# Changing a minibinder against Folsomia candida mitochondrial glutaredoxin-2

Target sequence: MGNILGNQQPEQKQLSAMELKEIRGNLEKMIKENKVVVFSKTYCPYALKAKKTLDNLTKNYLVIELNGHPQGSEIQEILAQMTGASTVPRVFVGGVCIGGGDDTVRLYKSGELEKMLTN

Starting binder: SLLRREISEMLGTIERYARRFRMPRLMKFYRDWKRFFERTEDLEEFVEFFDKGFKAFIKVHGGDMGNEEALEELKRRFDEFIERARKLMRESQ

Computed backbone of the complex, before any changes:
């Protein structure tokens, strides 16, 4: 199928690939160094629910609001590469992606999320 | 319940604005929040999230949707909805 004119920006993608590599390294460090990281958007209902769910167990989690972040779209692209999903929320606990909002709620209701947070 | 009806009507208003004024970002906002509404058990929590979500959405995208007058009217209707919803929540105590 023909490409939409004006959407070809290979130089930005190539510069973004170099920038993406640096950003990826920073994200991997952040995910490793923080017990919980939530990648979010301020207007996403599932992200709001995920954060509220976490509030039941801990106030010590890092939130990255992608809609206010200078590199938000790049971060989403990297998260898709890392986890297979580009949607928010993307939730990491103990360095491992546990999924999105539905996964967070499910793990909370089963008691597994609390176990993950105390290990 | 009266609160559930109020929420459903406000969501319907958002949908009608998105369609009438061709606001695809507002349509996506509607679809995400409608789906969330259909799965929610705690309507009071929903109203708190909805208030936060709509205001955040307007802050992020309000300048890019093309019809300022329609958007200002929608914002006014949303604020009125929140006032009615919170009154209903107080009266159910």
């Amino acid at each position: 199928m023909g490409n939409i004119l004006g959407n070809q920006q290979p130089e930005q993608k190539q510069l973004s690939a170099m920038e993406l590599k640096e950003i990826r390294g920073n994200l991997e460090k952040m995910i490793k160094e923080n017990k919980v990281v939530v990648f979010s958007k301020t207007y996403c209902p599932y992200a709001l629910k995920a954060k509220k769910t976490l509030d039941n167990l801990t106030k010590n989690y890092l939130v990255i609001e992608l809609n206010g972040h200078p590199q938000g779209s790049e971060i989403q692209e990297i998260l898709a590469q890392m986890t297979g999903a580009s949607t928010v929320p993307r939730v990491f606990v103990g360095g491992v992606c546990i999924g999105g909002g539905d996964d967070t709620v499910r793990l909370y209701k089963s008691g597994e999320l609390e176990k993950m947070l105390t290990n | 319940s009266l609160l559930r009806r109020e929420i459903s009507e406000m969501l319907g208003t958002i949908e009608r604005y998105a369609r009438r004024f061709r606001m695809p970002r507002l349509m996506k906002f509607y679809r995400d929040w409608k789906r969330f509404f259909e799965r929610t058990e705690d309507l009071e929590e929903f109203v708190e999230f909805f208030d936060k979500g709509f205001k955040a959405f307007i802050k992020v995208h309000g300048g890019d949707m093309g019809n300022e007058e329609a958007l200002e009217e929608l914002k006014r209707r949303f604020d009125e909805f929140i006032e009615r919803a919170r009154k209903l929540m107080r009266e159910s105590q």

Every structure and binding outcome here is computed rather than measured.

## Phe29 to Leu, Glu45 to Gln

Is this variant worth synthesizing for tighter binding?

Prediction: No, it probably binds worse than the starting binder, our reference. Binder position 29 only grazes target Tyr43 either way, while neutral Gln45 loses glutamate's salt bridge to target Lys49. The missing charge is a plausible cause, though the changes are not separated.

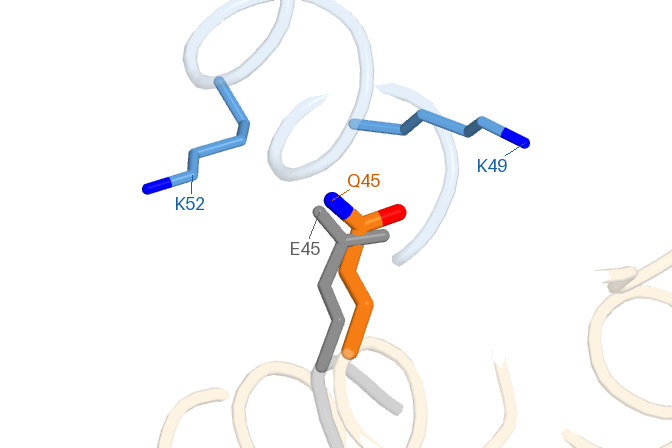
Glu45 to Gln near target Lys49 and Lys52, with the old side chain gray, the new orange and target residues blue. Throughout, dashed lines are the polar contacts of just the one model drawn; the discussion ignores those that don't recur across predictions.

## Asp32 to Glu, Phe57 to Leu

Do these changes cost any binding?

Prediction: Yes, binding weakens. Asp32 rests against target Pro45, which the longer Glu32 hardly reaches, while Leu57 keeps phenylalanine's contact with target Tyr43. Elsewhere, binder Arg39 loses its salt bridge to target Asp102, some packing disappears, and binder Lys28 approaches the like-charged target Lys41, suggesting a shifted fit.

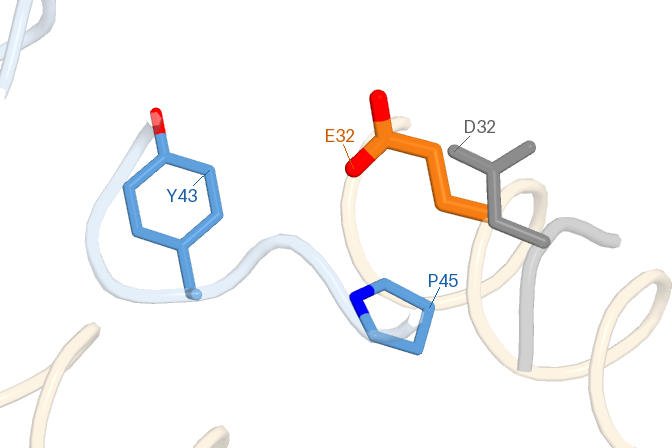
Asp32 to Glu near target Tyr43 and Pro45.

## Glu45 to Gly

Does this change reduce the binder's hold?

Prediction: Yes, greatly, and no reliable bound structure emerges. Glycine cannot form the salt bridge to target Lys49 and may also destabilize the binder's third helix.

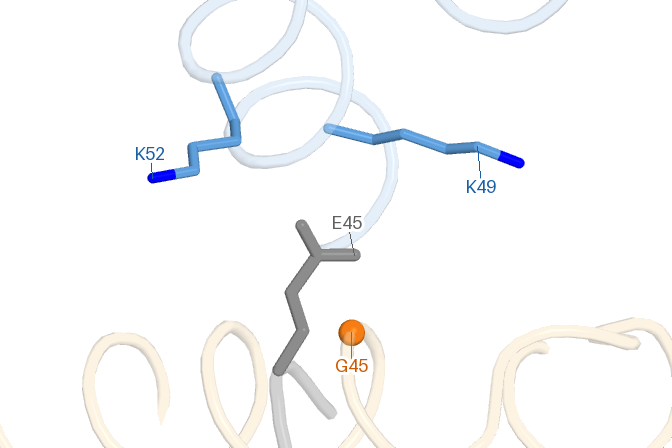
Glu45 to Gly with target Lys49 and Lys52.

## Phe36 to Leu, Phe57 to Tyr

Do these changes undermine what the reference does well?

Prediction: Yes, severely, leaving the binder's placement uncertain. In the reference, Phe36 on helix 2 lies against target Pro45, Tyr46 and Lys49. Leucine may cover that patch poorly, or the hydroxyl of Tyr57 may fit badly beside target Tyr43.

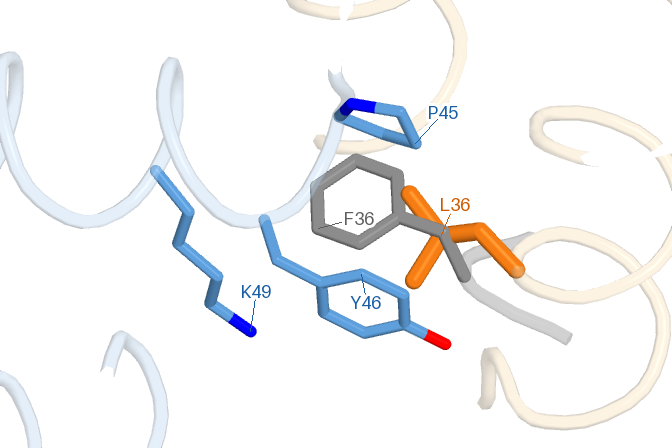
Phe36 to Leu with target Pro45, Tyr46 and Lys49.

## Asp32 to Met

Would this variant bind less well than the reference?

Prediction: No, about as well. Methionine keeps the contact with target Pro45 and adds target Tyr43 and Cys44, without evident benefit. Asp32 stays, though its charge seems dispensable.

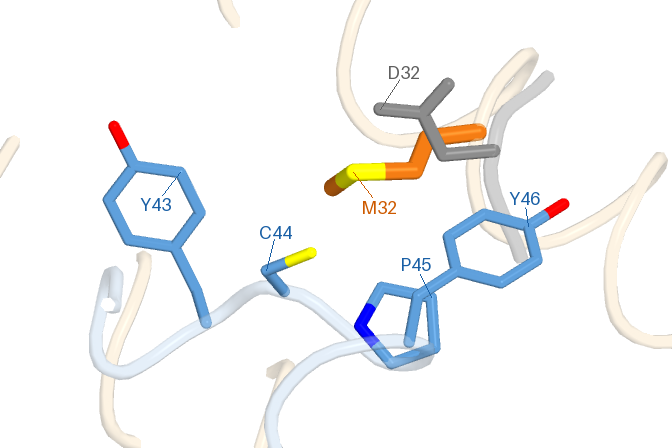
Asp32 to Met near target Tyr43, Cys44, Pro45 and Tyr46.

## Phe36 to His

Is this variant worth making if the goal is tighter binding?

Prediction: No, it probably binds far worse, with no dependable docking. Histidine is smaller and more polar than phenylalanine, suggesting that target Pro45, Tyr46 and the hydrocarbon stem of Lys49 need a broad hydrophobic partner.

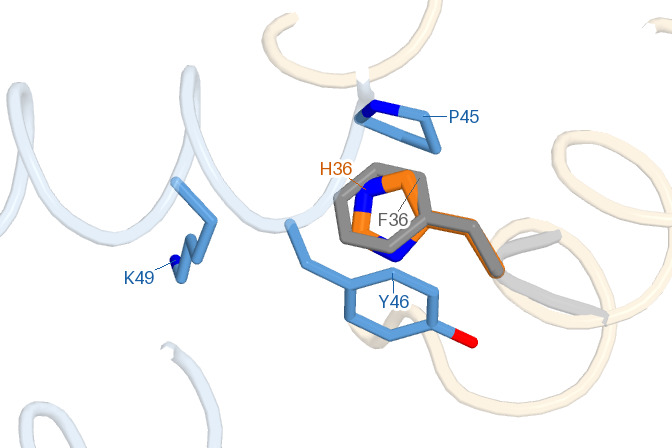
Phe36 to His, laid onto the reference's pose, with target Pro45, Tyr46 and Lys49.

## Phe57 to Ile

Does this change cost anything in binding?

Prediction: No, binding holds. Isoleucine still meets target Tyr43 from helix 3, so a ring appears unnecessary here. Binder Asp32 loses its packing against target Pro45, and the reference is unchanged.

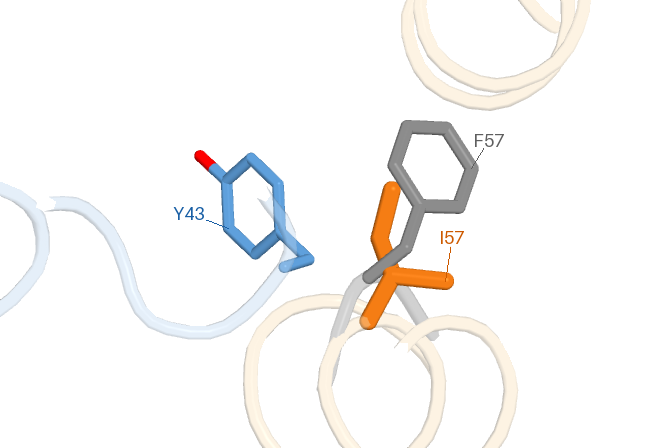
Phe57 to Ile beside target Tyr43.

## Ala56 to Tyr

Does this change loosen the binder's grip?

Prediction: Yes, the grip weakens. Both side chains sit against the target loop at Thr42 and Tyr43, so the contacts do not explain the loss. A small residue may let helix 3 settle closer.

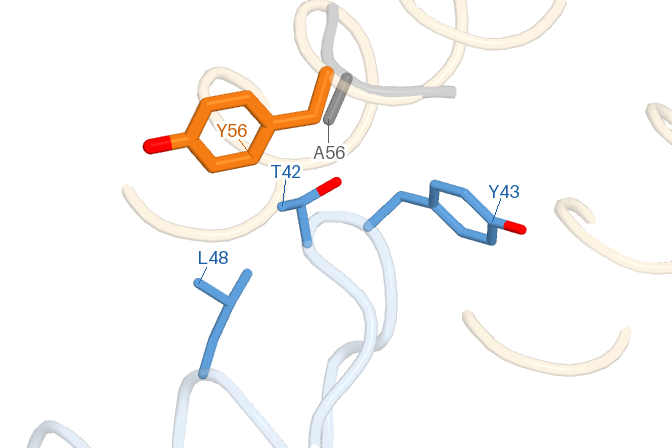
Ala56 to Tyr near target Thr42, Tyr43 and Leu48.

## Gly53 to Lys, Phe57 to Trp

Does this pair undermine the reference's binding?

Prediction: Yes, badly, and the binder cannot be placed with confidence. In the reference, Gly53 skims target Thr42, Tyr43 and Leu48, and Phe57 meets the same tyrosine. Either larger side chain could crowd this surface.

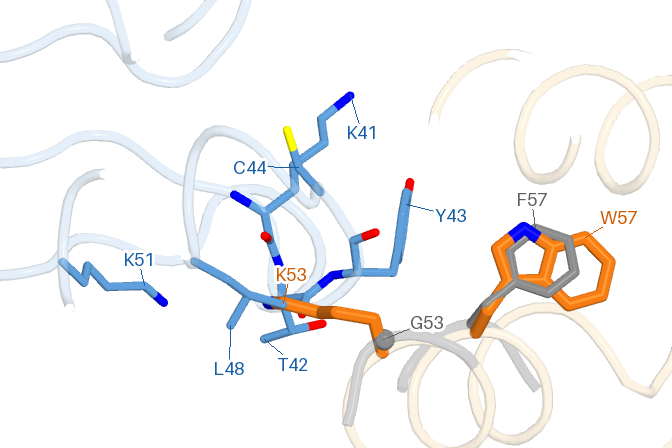
Gly53 to Lys and Phe57 to Trp, laid onto the reference's pose, with target residues including Thr42, Tyr43 and Leu48.

## Ile58 to Met, Val60 to Ala

Would this variant bind less well than the reference?

Prediction: No, it would bind better, and it becomes the reference. Binder position 58 makes no consistent target contact before or after, and Ala60 touches target Tyr43 as valine does. The contacts leave the gain unexplained. Both new residues favor helices more than their beta-branched predecessors and might steady helix 3, but neither can be credited alone.

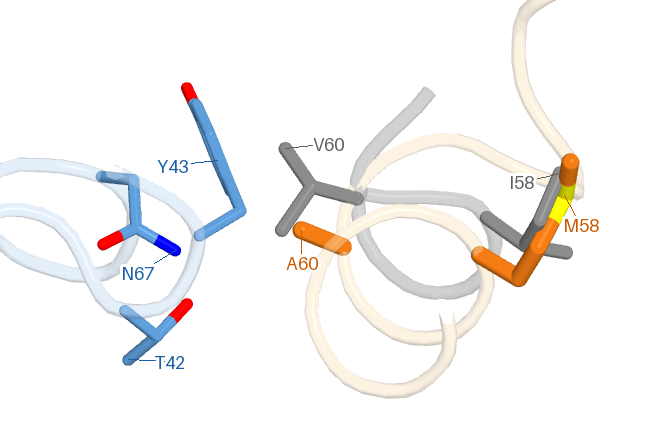
Val60 to Ala and Ile58 to Met with target Thr42, Tyr43 and Asn67.

## Phe29 to Tyr, His61 to Asn

Is this variant worth synthesizing to tighten binding?

Prediction: No, it probably binds far worse, and its bound arrangement is unclear. In the reference, Phe29 brushes target Tyr43, while His61 both presses against it and hydrogen-bonds to it. Asparagine may fail at that double role, though the hydroxyl of Tyr29 could also interfere.

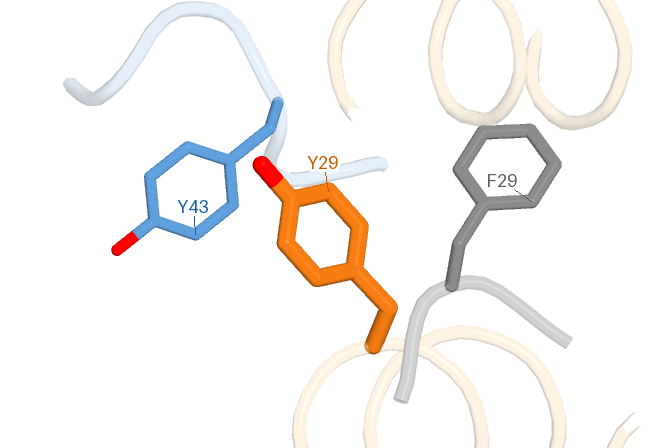
Phe29 to Tyr with target Tyr43.

## Phe49 to Leu

Does this change cost us any binding?

Prediction: No, it gains binding, and Leu49 joins the reference. Leucine stays against target Leu48 and Lys49 but leaves target Lys52, which now forms a salt bridge with binder Glu48 and touches binder Glu45. Binder Phe29 also settles onto target Tyr43. The smaller side chain may allow a closer overall fit.

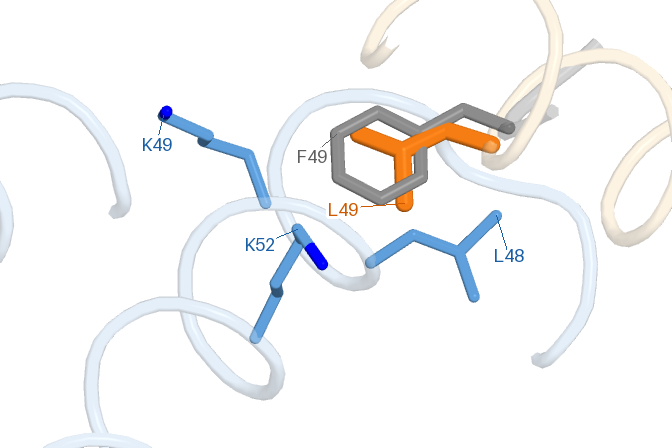
Phe49 to Leu near target Leu48, Lys49 and Lys52.

## Arg35 to Trp, Phe57 to Ala

Do these changes reduce the hold on the target?

Prediction: No, the hold is about the same, and neither is kept. Arg35 scarcely reaches target Tyr46, whereas Trp35 lies against it and forms a hydrogen bond. Ala57 still contacts target Tyr43. A gain may offset a loss, or both changes may be neutral.

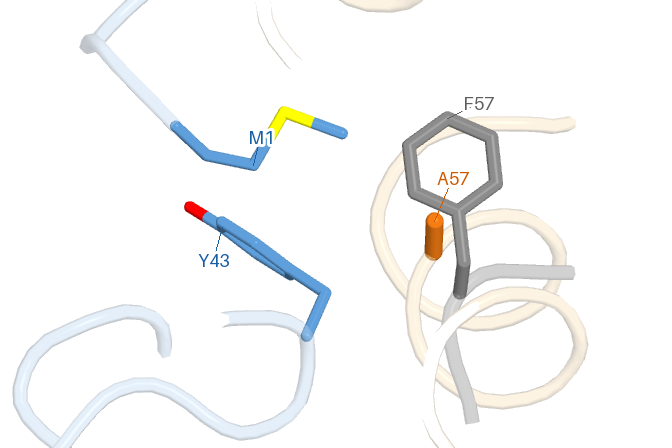
Phe57 to Ala with target Met1 and Tyr43.

## Arg35 to Glu, Ala56 to Thr

Does this pair undercut what the reference achieves?

Prediction: Yes, it weakens binding. Glu35, like arginine, only grazes target Tyr46. Thr56 gains a hydrogen bond to the backbone of target Thr42 but gives up target Tyr43. Binder Arg39 and Leu49 gain contacts with target Tyr46 and Lys52, respectively. The charge reversal or threonine's branched bulk may outweigh these additions.

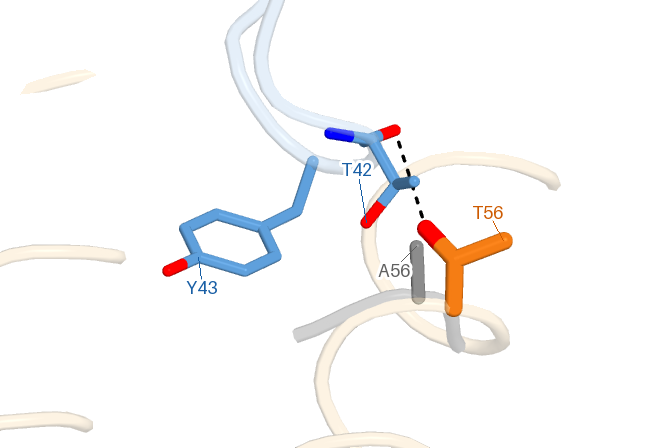
Ala56 to Thr near target Thr42 and Tyr43.

## Glu48 to Asp, Leu49 to Tyr

Would this variant bind less well than the reference?

Prediction: Yes, far less well. The shorter Asp48 loses the salt bridge to target Lys52, which Tyr49 now touches. Binder Glu45 loses packing against target Lys49 and Lys52, as does binder Phe29 against target Tyr43. Restoring a ring may undo the fit that leucine allows, though aspartate could share the blame.

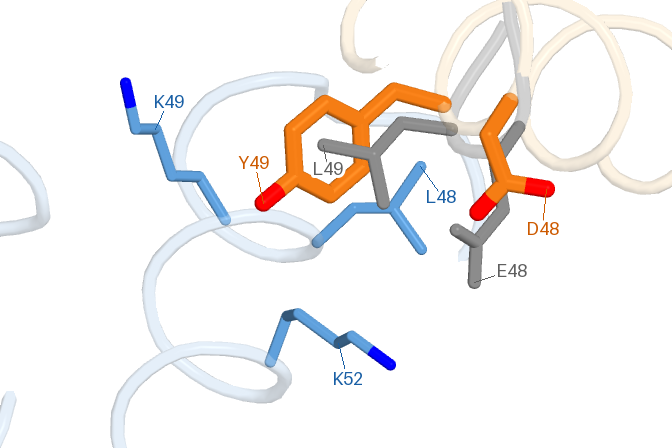
Leu49 to Tyr and Glu48 to Asp near target Leu48, Lys49 and Lys52.

## Asp32 to Val

Is this variant worth making for stronger binding?

Prediction: Probably not, as binding looks unchanged. Valine meets target Pro45 just as aspartate does, again suggesting a tolerant position. Asp32 stays.

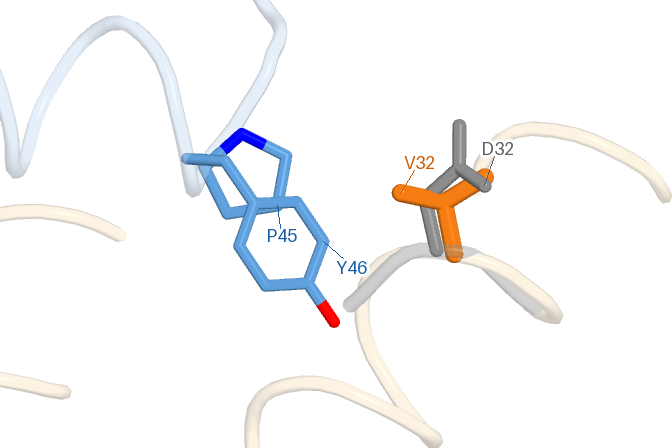
Asp32 to Val near target Pro45 and Tyr46.

## Gly53 to Ala

Does this change carry a cost in binding?

Prediction: Yes, binding drops. The added methyl reaches target Tyr43, but binder Ala56 and Ala60 lose their contact with that residue. Even a small side chain here may wedge helix 3 away from the target loop.

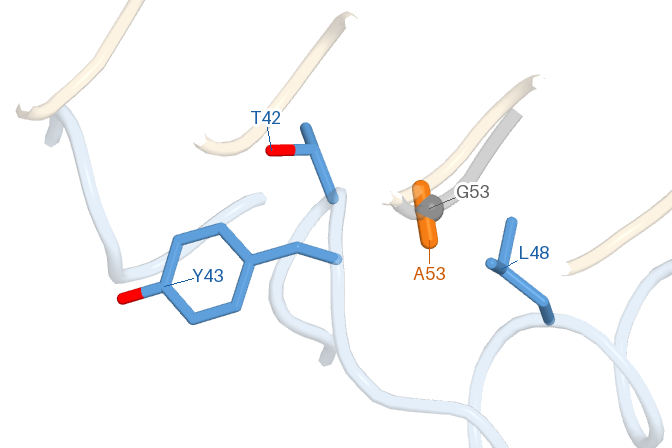
Gly53 to Ala near target Thr42, Tyr43 and Leu48.

## Ile58 to Met, Val60 to Ala and Phe49 to Leu together

The best design carries these changes and is predicted to bind far better than the start, with a confidently modelled interface.

Final binder: SLLRREISEMLGTIERYARRFRMPRLMKFYRDWKRFFERTEDLEEFVELFDKGFKAFMKAHGGDMGNEEALEELKRRFDEFIERARKLMRESQ

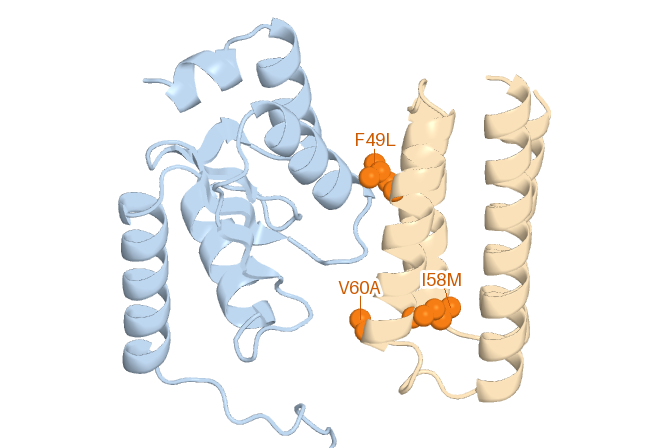
The final complex, with the target pale blue, the binder pale orange and side chains that differ from the start as orange spheres.

## What this target wants

Around target Tyr43, the predictions favor small binder residues, Gly53, Ala56 and Ala60, alongside Phe29 and the hydrogen-bonding His61. Ala60 is supported only together with Met58, and Phe29 and His61 are never changed alone.

Over target Pro45, Tyr46, Leu48 and Lys49, they favor hydrophobic cover from binder Phe36 and a compact Leu49. Binder Trp33 also covers this patch and hydrogen-bonds to the backbone of target Tyr43, but is never varied. Opposite charges complete the modelled interface: binder Glu45, Glu48 and Arg39 pair with target Lys49, Lys52 and Asp102, respectively.

Binder position 32 tolerates methionine or valine, and 57 tolerates isoleucine. The predictions disfavor added bulk at binder positions 53 and 56, histidine at 36, a ring at 49 and loss of the acid at 45.